# Interface mutations in an antibody Fv designed against an Enterococcus cecorum regulator

The starting design was an antibody Fv modelled against a helix-turn-helix transcriptional regulator from Enterococcus cecorum, possibly one domain of it. All structures and binding effects were computed, not measured.

Target: MNGYQKLKELRESKGLSIEEMAKLLGRTPKTYKRIEDGITLITGYNFLKRIKENFPDFDMNELYKS

Starting design: VH: QVQLVQSGAEVKKPGSSVKVSCRASGGSSDVYVVSWVRQAPGQGLEWMGGIRPTYGLTHYAQKFQGRVTITADASTSTAYMELSSLRSEDTAVYYCARQERYYYDGSSYSGTGFEYWGQGTLVTVSS VL: AIRMTQSPSSVSASVGDRVTITCRASQSIKNRLAWYQQKPGKAPKLLIYSASSLESGVPSRFSGSGSGTDFTLTISSLQPEDFATYYCQQANYESSTFGPGTKVDIK

Structure prediction before any mutation:
């Protein structure tokens, strides 16, 4: 299971829509969807920082598993 | 088992604001939504908006955008709905409702409906 | 916003009758539909969620069906406590809409 799948599982476990997750993580819904689908890399300090801030119990290492 | 208790009835003058509270007891889900629904006398139910208290995410019906503010205080398990610039047409019973479950339909999540309801708060707007 | 309609607006029925109420959405809502019962002076009560799933504690004489745009609530054998107004709801928590209601009265 790759990091994109873990990001999707996180969003779904919180009952969040693509639009809501995008808002929390500082992206457009389109760009967030592309990240979650593995089309766009999971990068950017502010994106990762917002994941940690909004989901403090999430293990960030899960995003880098292959 | 969740219980929702709302603040008491209010009588307001046109042009003023009202703030209704909704305190929850019971329940432990952190993925819940509190919604506000009103019902004018002899009329149907009208969804006004809602909040995800955990994230402070709000959603408003277009009709009420700009006049309604929904907030929550997680430390007291209380949600609030404030409606400003009151008119006689805003005379209604205002309900809070809470949703703790989601249904996955193969492409997105949606709510299962409003499982728990407050007792309602009558707001009367008259001069 | 998705518009919801209900039919009929009212029905007079006797205890034991089969009652059918329909709900129509202006565009597909898949199975994102809930049904509520409301008695005068009381908050609505959830009966059916996800179009066809019976809420806990709701009698089995209530059933829901449909998907997409057309939905039905059926009461297989009307009981005295079932005289009430019934509402459908497009149950998207980000933008929700209720139908106008169907009143079920004693004949």
């Amino acid at each position: 299971m790759n990091g994109y799948q873990k990001l999707k599982e996180l969003r779904e476990s919180k009952g969040l829509s693509i639009e809501e997750m995008a808002k929390l993580l500082g992206r457009t819904p389109k760009t967030y969807k592309r990240i979650e689908d593995g089309i766009t890399l999971i990068t950017g300090y502010n994106f990762l920082k917002r994941i940690k801030e909004n989901f403090p119990d999430f293990d960030m290492n899960e995003l880098y598993k292959s | 088992q969740v219980q929702l208790v709302q603040s008491g009835a209010e009588v307001k003058k046109p042009g003023s604001s009202v703030k209704v509270s909704c305190r929850a007891s019971g329940g432990s889900s952190d993925v819940y939504v509190v919604s506000w629904v009103r019902q004018a006398p002899g009329q149907g139910l009208e969804w006004m908006g809602g909040i995800r208290p955990t994230y402070g995410l709000t959603h408003y019906a277009q009709k009420f955008q700009g006049r309604v503010t929904i907030t929550a205080d997680a430390s007291t398990s209380t949600a609030y709905m404030e409606l400003s610039s009151l008119r006689s047409e805003d005379t209604a019973v205002y309900y809070c409702a809470r949703q703790e479950r989601y249904y996955y339909d193969g492409s997105s999540y949606s709510g299962t409906g409003f499982e728990y309801w407050g007792q309602g708060t009558l707001v009367t707007v008259s001069s | 916003a998705i518009r919801m309609t209900q039919s009929p607006s009212s029905v007079s029925a006797s205890v034991g009758d089969r009652v059918t109420i329909t709900c129509r959405a202006s565009q597909s809502i898949k199975n994102r539909l809930a049904w509520y019962q409301q008695k005068p002076g009381k908050a609505p009560k959830l009966l059916i969620y996800s179009a066809s799933s019976l809420e806990s504690g709701v009698p089995s004489r209530f059933s829901g069906s449909g998907s997409g745009t057309d939905f039905t609530l059926t009461i297989s054998s009307l009981q005295p406590e079932d005289f009430a107004t019934y509402y459908c709801q497009q149950a998207n928590y980000e933008s929700s809409t209720f139908g106008p209601g169907t009143k079920v009265d004693i004949k």

Residues are numbered sequentially along each chain, not by an antibody convention. The Fv sat over the target's G15–L16–S17 loop and its flanking helices. In CDR-H2, heavy R52 hydrogen-bonded to the target G15 backbone and formed a salt bridge with target E20, while heavy Y55 and L57 lay against target L24 and its neighbours. Heavy H59 and light Y93 also hydrogen-bonded to target E20. Light E94 hydrogen-bonded to target S17, despite lying near the like charges of E19 and E20. In CDR-H1, heavy V31 touched target K14, with which heavy D30 formed a salt bridge.

## 1. Heavy R52→P and Y109→W

The variant carrying heavy R52→P and Y109→W showed a large loss of predicted affinity and was dropped. Heavy R52 had engaged target G15, L16 and E20, whereas heavy Y109, in CDR-H3, had grazed target E12. The variant could not be placed reliably. Proline lacks arginine's charge and hydrogen-bond donors, making it the likelier cause, although the mutations were not separated.

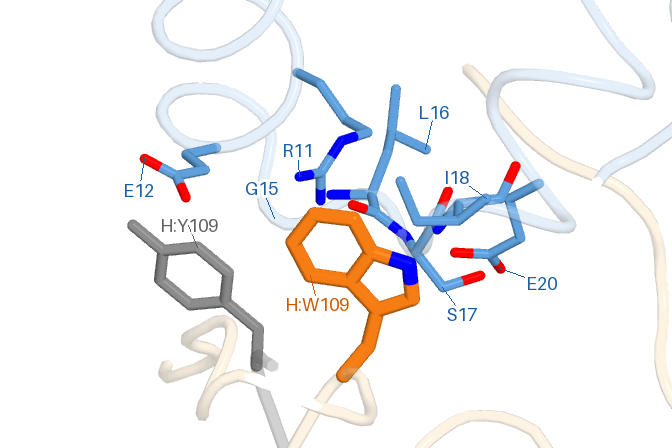
Heavy Y109→W is overlaid on the earlier pose near target E12, G15 and S17, with the old side chain gray, the new one orange and target residues blue. These views use one predicted model apiece and draw its polar contacts as dashes; the description keeps to bonds found in a majority of the models.

## 2. Heavy L57→F

Benchmarked against the best design so far, heavy L57→F ranked lower for predicted binding and was not kept. The leucine had rested against target E20, K23 and L24. No dependable pose emerged with phenylalanine, whose larger, rigid ring may fit this helix surface poorly.

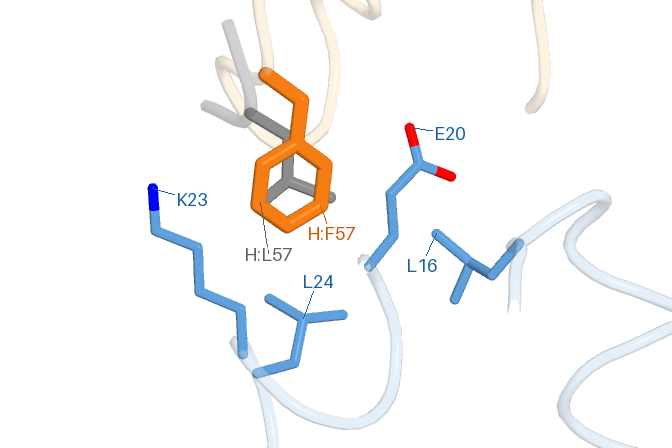
Heavy L57→F is shown beside target E20, K23 and L24.

## 3. Heavy Y55→A and L57→I, light Y93→R

With heavy Y55→A, heavy L57→I and light Y93→R, the modelled hold on the target loosened greatly, and all three were discarded. Heavy Y55 had covered target L16, L24 and F55, with heavy L57 alongside, and light Y93 had hydrogen-bonded to target G15 and E20. The new pose was uncertain. Removing a ring from a hydrophobic patch was plausibly costly, but no single mutation could be blamed.

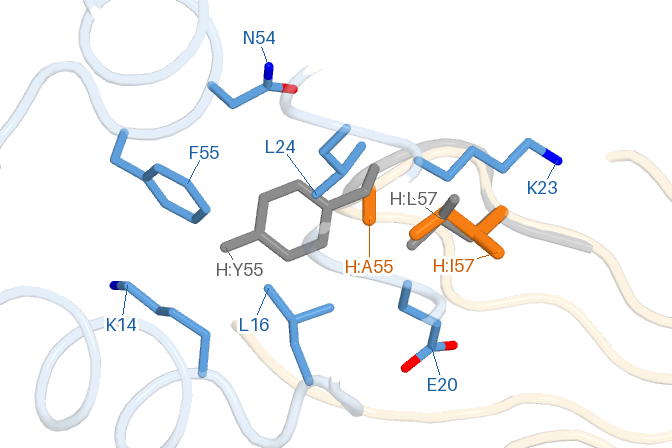
Heavy Y55→A and L57→I are overlaid on the earlier pose near target L16, K23, L24 and F55.

## 4. Heavy Y102→F and Y103→T

The CDR-H3 mutant with heavy Y102→F and Y103→T was predicted to be affinity-enhancing, and both mutations were carried forward. Heavy residue 102 only brushed target G15 before and after, and heavy residue 103 made no lasting contact in either form. The salt bridge from heavy D30 to target K14 disappeared. These contacts did not explain the gain.

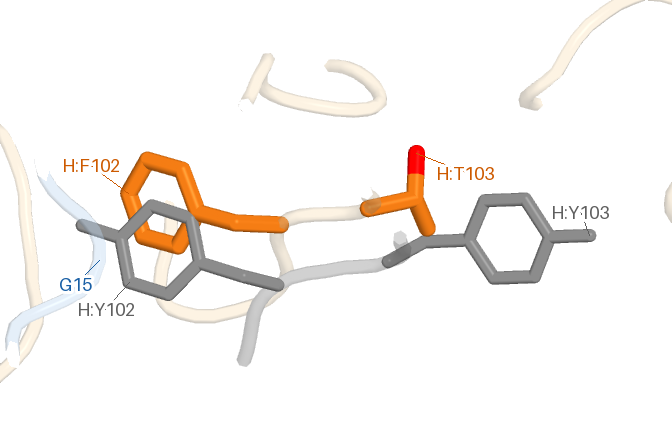
Heavy Y102→F and Y103→T are shown with target G15.

## 5. Heavy Y55→K

Heavy Y55→K caused a large loss of predicted affinity and was set aside. The tyrosine had lain against target L16, L24 and F55, and the lysine variant had no reliable pose. A flexible, charged side chain was probably a poor substitute for a broad ring on this nonpolar surface.

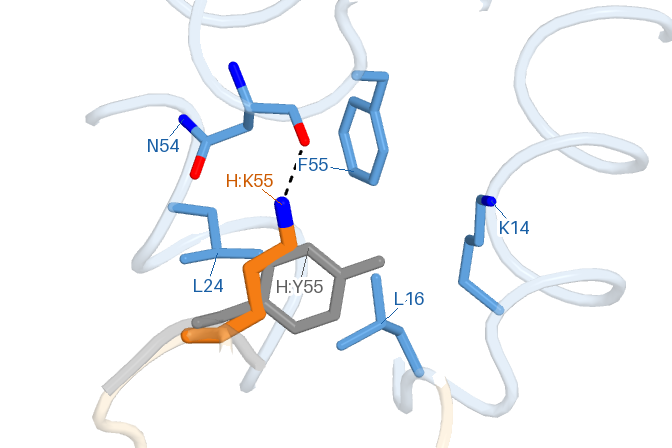
Heavy Y55→K is shown near target L16, L24 and F55.

## 6. Heavy Y55→G

Compared with the best design so far, heavy Y55→G ranked far lower for predicted binding, so tyrosine stayed. Glycine offered no side chain to cover target L16, L24 and F55, and the binding position was again unresolved. Together with the lysine result, this suggested that losing the ring mattered even when no charge was introduced.

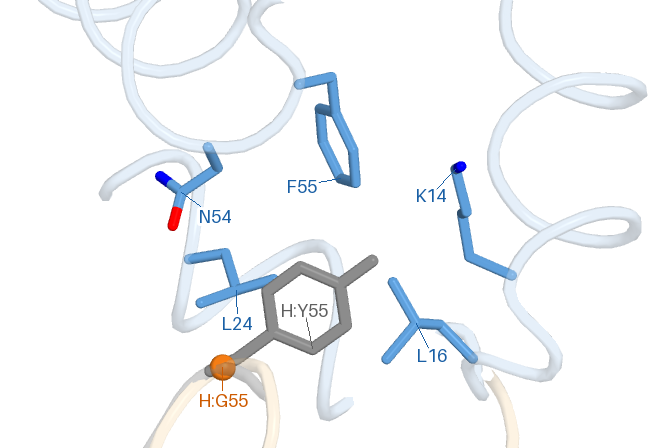
Heavy Y55→G is overlaid on the earlier pose near target L16, L24 and F55.

## 7. Heavy S108→G

With heavy S108→G, the predicted hold tightened, and the mutation was adopted. The serine had made no persistent contact, whereas the glycine formed a backbone-to-backbone hydrogen bond with target I18. Heavy F102 settled against target G15, and heavy Y104 gained contact with target E12 and a hydrogen bond to the G15 backbone. Heavy Y109 lost its contact with target G15. Glycine's small size and conformational freedom may have let CDR-H3 approach more closely.

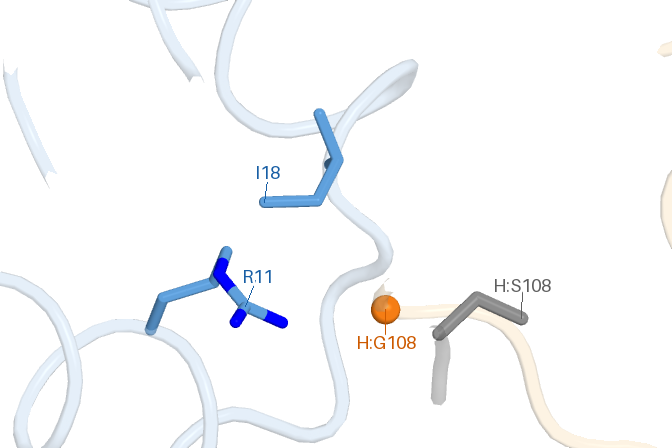
Heavy S108→G is shown near target R11 and I18.

## 8. Heavy Y104→W

The heavy Y104→W mutant was classed as roughly neutral for predicted affinity and did not replace the best design so far. Tyrosine had touched target E12, G15 and L16 and hydrogen-bonded to the backbone of the last two. Tryptophan extended the packing to target S17 but lacked those bonds, and heavy F102 lost contact with target G15. The broader surface may have offset these losses.

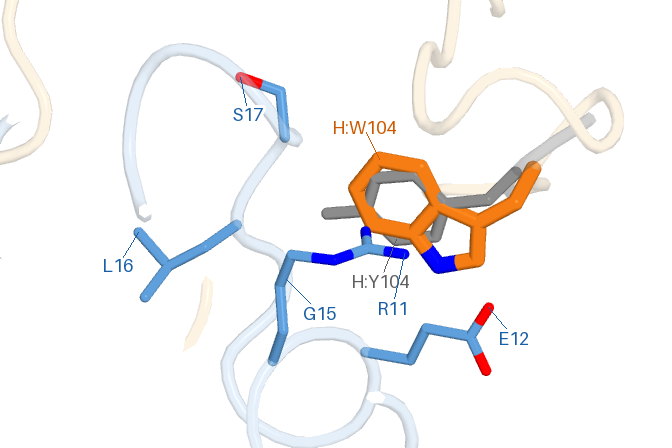
Heavy Y104→W is shown beside target E12, G15, L16 and S17.

## 9. Heavy V31→I, Q99→V and Y104→W

Combining heavy V31→I, Q99→V and Y104→W gave a predicted affinity gain, and all three were retained. Heavy I31 touched target K14 as valine had, and heavy residue 99 had no stable contact before or after. Heavy W104 again traded backbone hydrogen bonds for packing that reached target S17, while heavy Y109 lost a hydrogen bond to target E19. Because tryptophan alone had been neutral, the gain presumably required one or both of the other mutations, though the contacts did not reveal how.

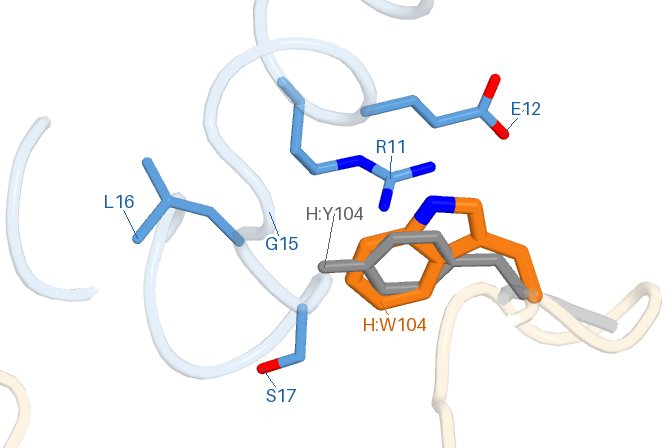
Heavy Y104→W is shown with target R11, E12, G15, L16 and S17.

## 10. Heavy S28→T

Set against the best design so far, heavy S28→T ranked about equally for predicted binding and was not carried forward. Neither residue at this CDR-H1 position made sustained contact with the target, so the extra methyl group probably had little to act on.

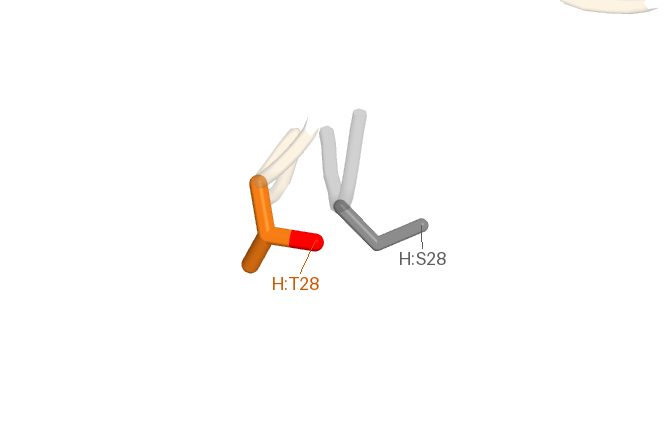
Heavy S28→T is shown with no target residue close enough to be drawn.

## 11. Heavy Y109→Q

With heavy Y109→Q, the computed hold tightened, and this variant became the best design so far. The tyrosine had lain against target S17, I18 and E19, whereas glutamine made no consistent contact. Light Y93, however, gained a hydrogen bond to the target S17 backbone. Removing the ring may have allowed better seating nearby, a reminder that a contact need not be beneficial.

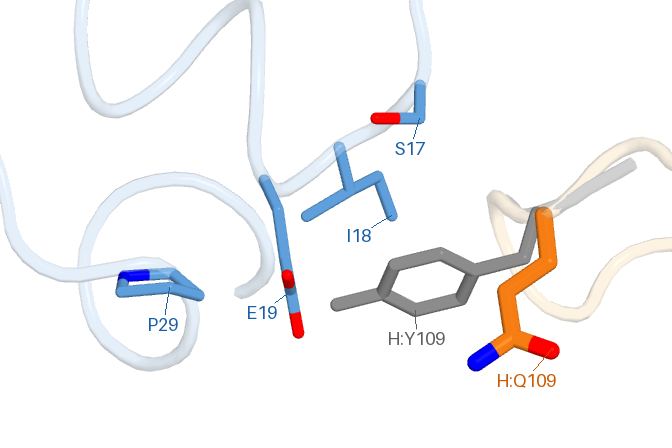
Heavy Y109→Q is shown near target S17, I18 and E19.

## 12. Heavy R52→S

The heavy R52→S mutant was predicted to be strongly affinity-reducing and was rejected. Arginine had supplied a hydrogen bond to the target G15 backbone, packing against L16 and E20, and a salt bridge with E20. Serine kept none of these. As with proline earlier, the missing length and positive charge offered a likely explanation, and here the position was tested alone.

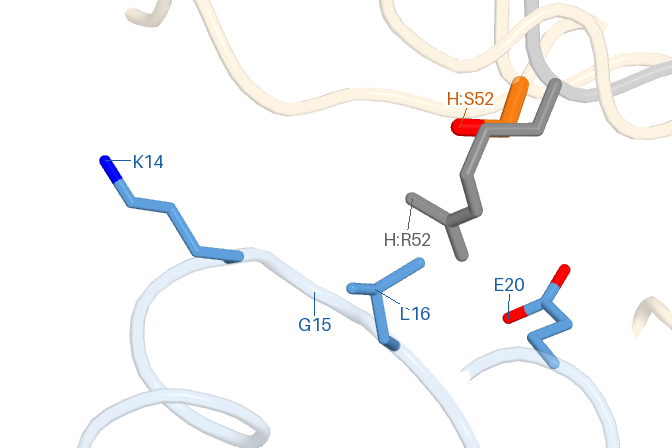
Heavy R52→S is shown near target G15, L16 and E20.

## 13. Heavy Y55→I, L57→W and W104→R

The variant with heavy Y55→I, L57→W and W104→R showed a large predicted affinity loss and was not pursued. Heavy Y55 and L57 had covered the surface around target L24, and heavy W104 had spanned target E12 and G15–S17. No trustworthy pose was obtained. Losing two rings and enlarging heavy residue 57 could each have contributed, but their effects were not isolated.

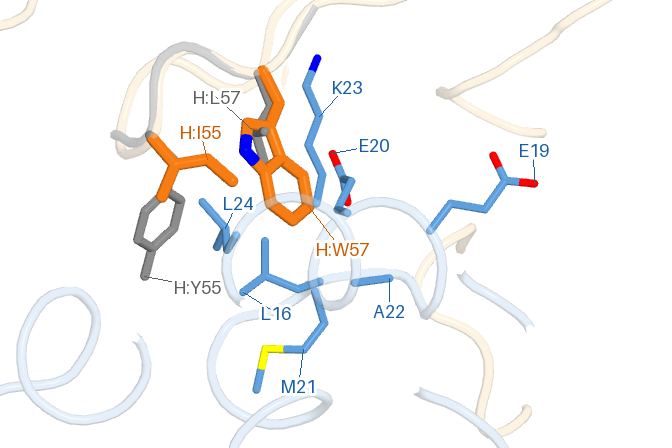
Heavy Y55→I and L57→W are overlaid on the earlier pose near target L16, E20, K23 and L24.

## 14. Heavy F102→Y and W104→H

Relative to the best design so far, heavy F102→Y with W104→H ranked far lower for predicted binding, and neither was kept. Heavy residue 102 still rested on target G15, but heavy H104 merely skimmed target E12, where tryptophan had also covered G15–S17. Light Y93 switched its backbone hydrogen bond from target S17 to G15, and light E94 gained contact with target E20. The smaller, more polar histidine ring was the likelier cause, although it was not tested alone.

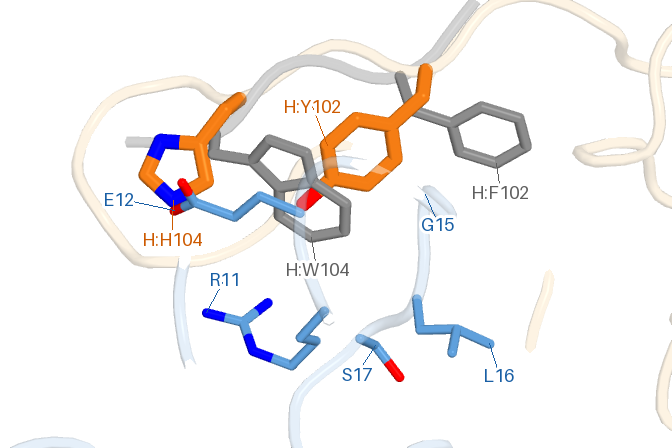
Heavy W104→H and F102→Y are shown near target E12, G15, L16 and S17.

## 15. Heavy G108→R

With heavy G108→R, the predicted hold loosened sharply, so glycine remained. The backbone hydrogen bond to target I18 vanished, arginine formed no lasting contact in its place, and light Y93 lost its bond to the target S17 backbone. Serine had also failed to engage target I18, suggesting that a side chain here hinders close backbone approach.

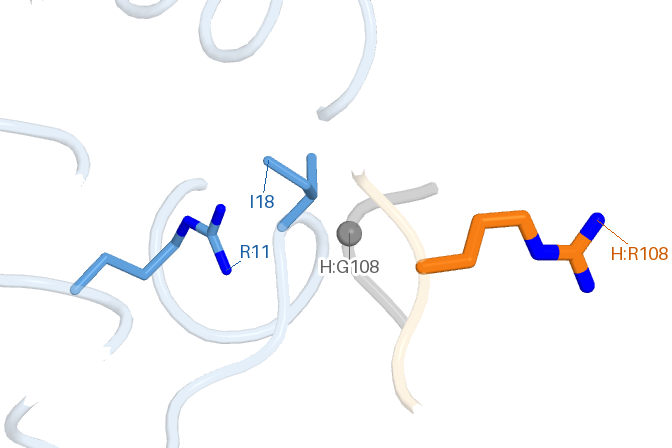
Heavy G108→R is shown near target R11 and I18.

## The final design and what the target favors

The best design overall was variant 11, carrying heavy V31→I, Q99→V, Y102→F, Y103→T, Y104→W, S108→G and Y109→Q. It ranked far above the start for predicted binding, and its interface was modelled with confidence.

Final design: VH: QVQLVQSGAEVKKPGSSVKVSCRASGGSSDIYVVSWVRQAPGQGLEWMGGIRPTYGLTHYAQKFQGRVTITADASTSTAYMELSSLRSEDTAVYYCARVERFTWDGSGQSGTGFEYWGQGTLVTVSS VL: AIRMTQSPSSVSASVGDRVTITCRASQSIKNRLAWYQQKPGKAPKLLIYSASSLESGVPSRFSGSGSGTDFTLTISSLQPEDFATYYCQQANYESSTFGPGTKVDIK

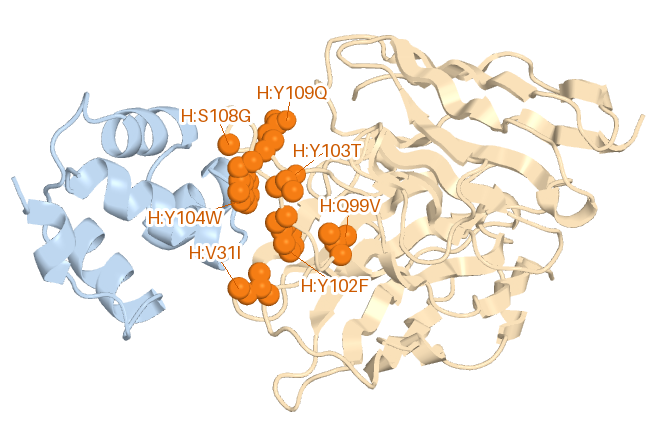
The final complex is shown with the target pale blue, the binder pale orange and side chains that differ from the start as orange spheres.

The predictions favored keeping the CDR-H2 core: a long, positive arginine at heavy 52 for target E20 and the G15 backbone, a tyrosine ring at heavy 55 over target L16, L24 and F55, and leucine at heavy 57. Heavy H59 and light Y93 and E94 added hydrogen bonds to target E20 and S17, though none was varied alone.

In CDR-H3, the predictions favored a large aromatic at heavy 104, either tyrosine or tryptophan, across the target loop, and glycine at heavy 108 beside target I18. Glutamine was preferred to tyrosine at heavy 109. Heavy I31 and F102 touched target K14 and G15, respectively, but their individual value remained unresolved.

The predictions argued against shortening heavy 52, removing the ring at heavy 55, placing a bulky aromatic at heavy 57 or adding a side chain at heavy 108. Less certainly, they also disfavored a smaller polar ring or a charged residue at heavy 104.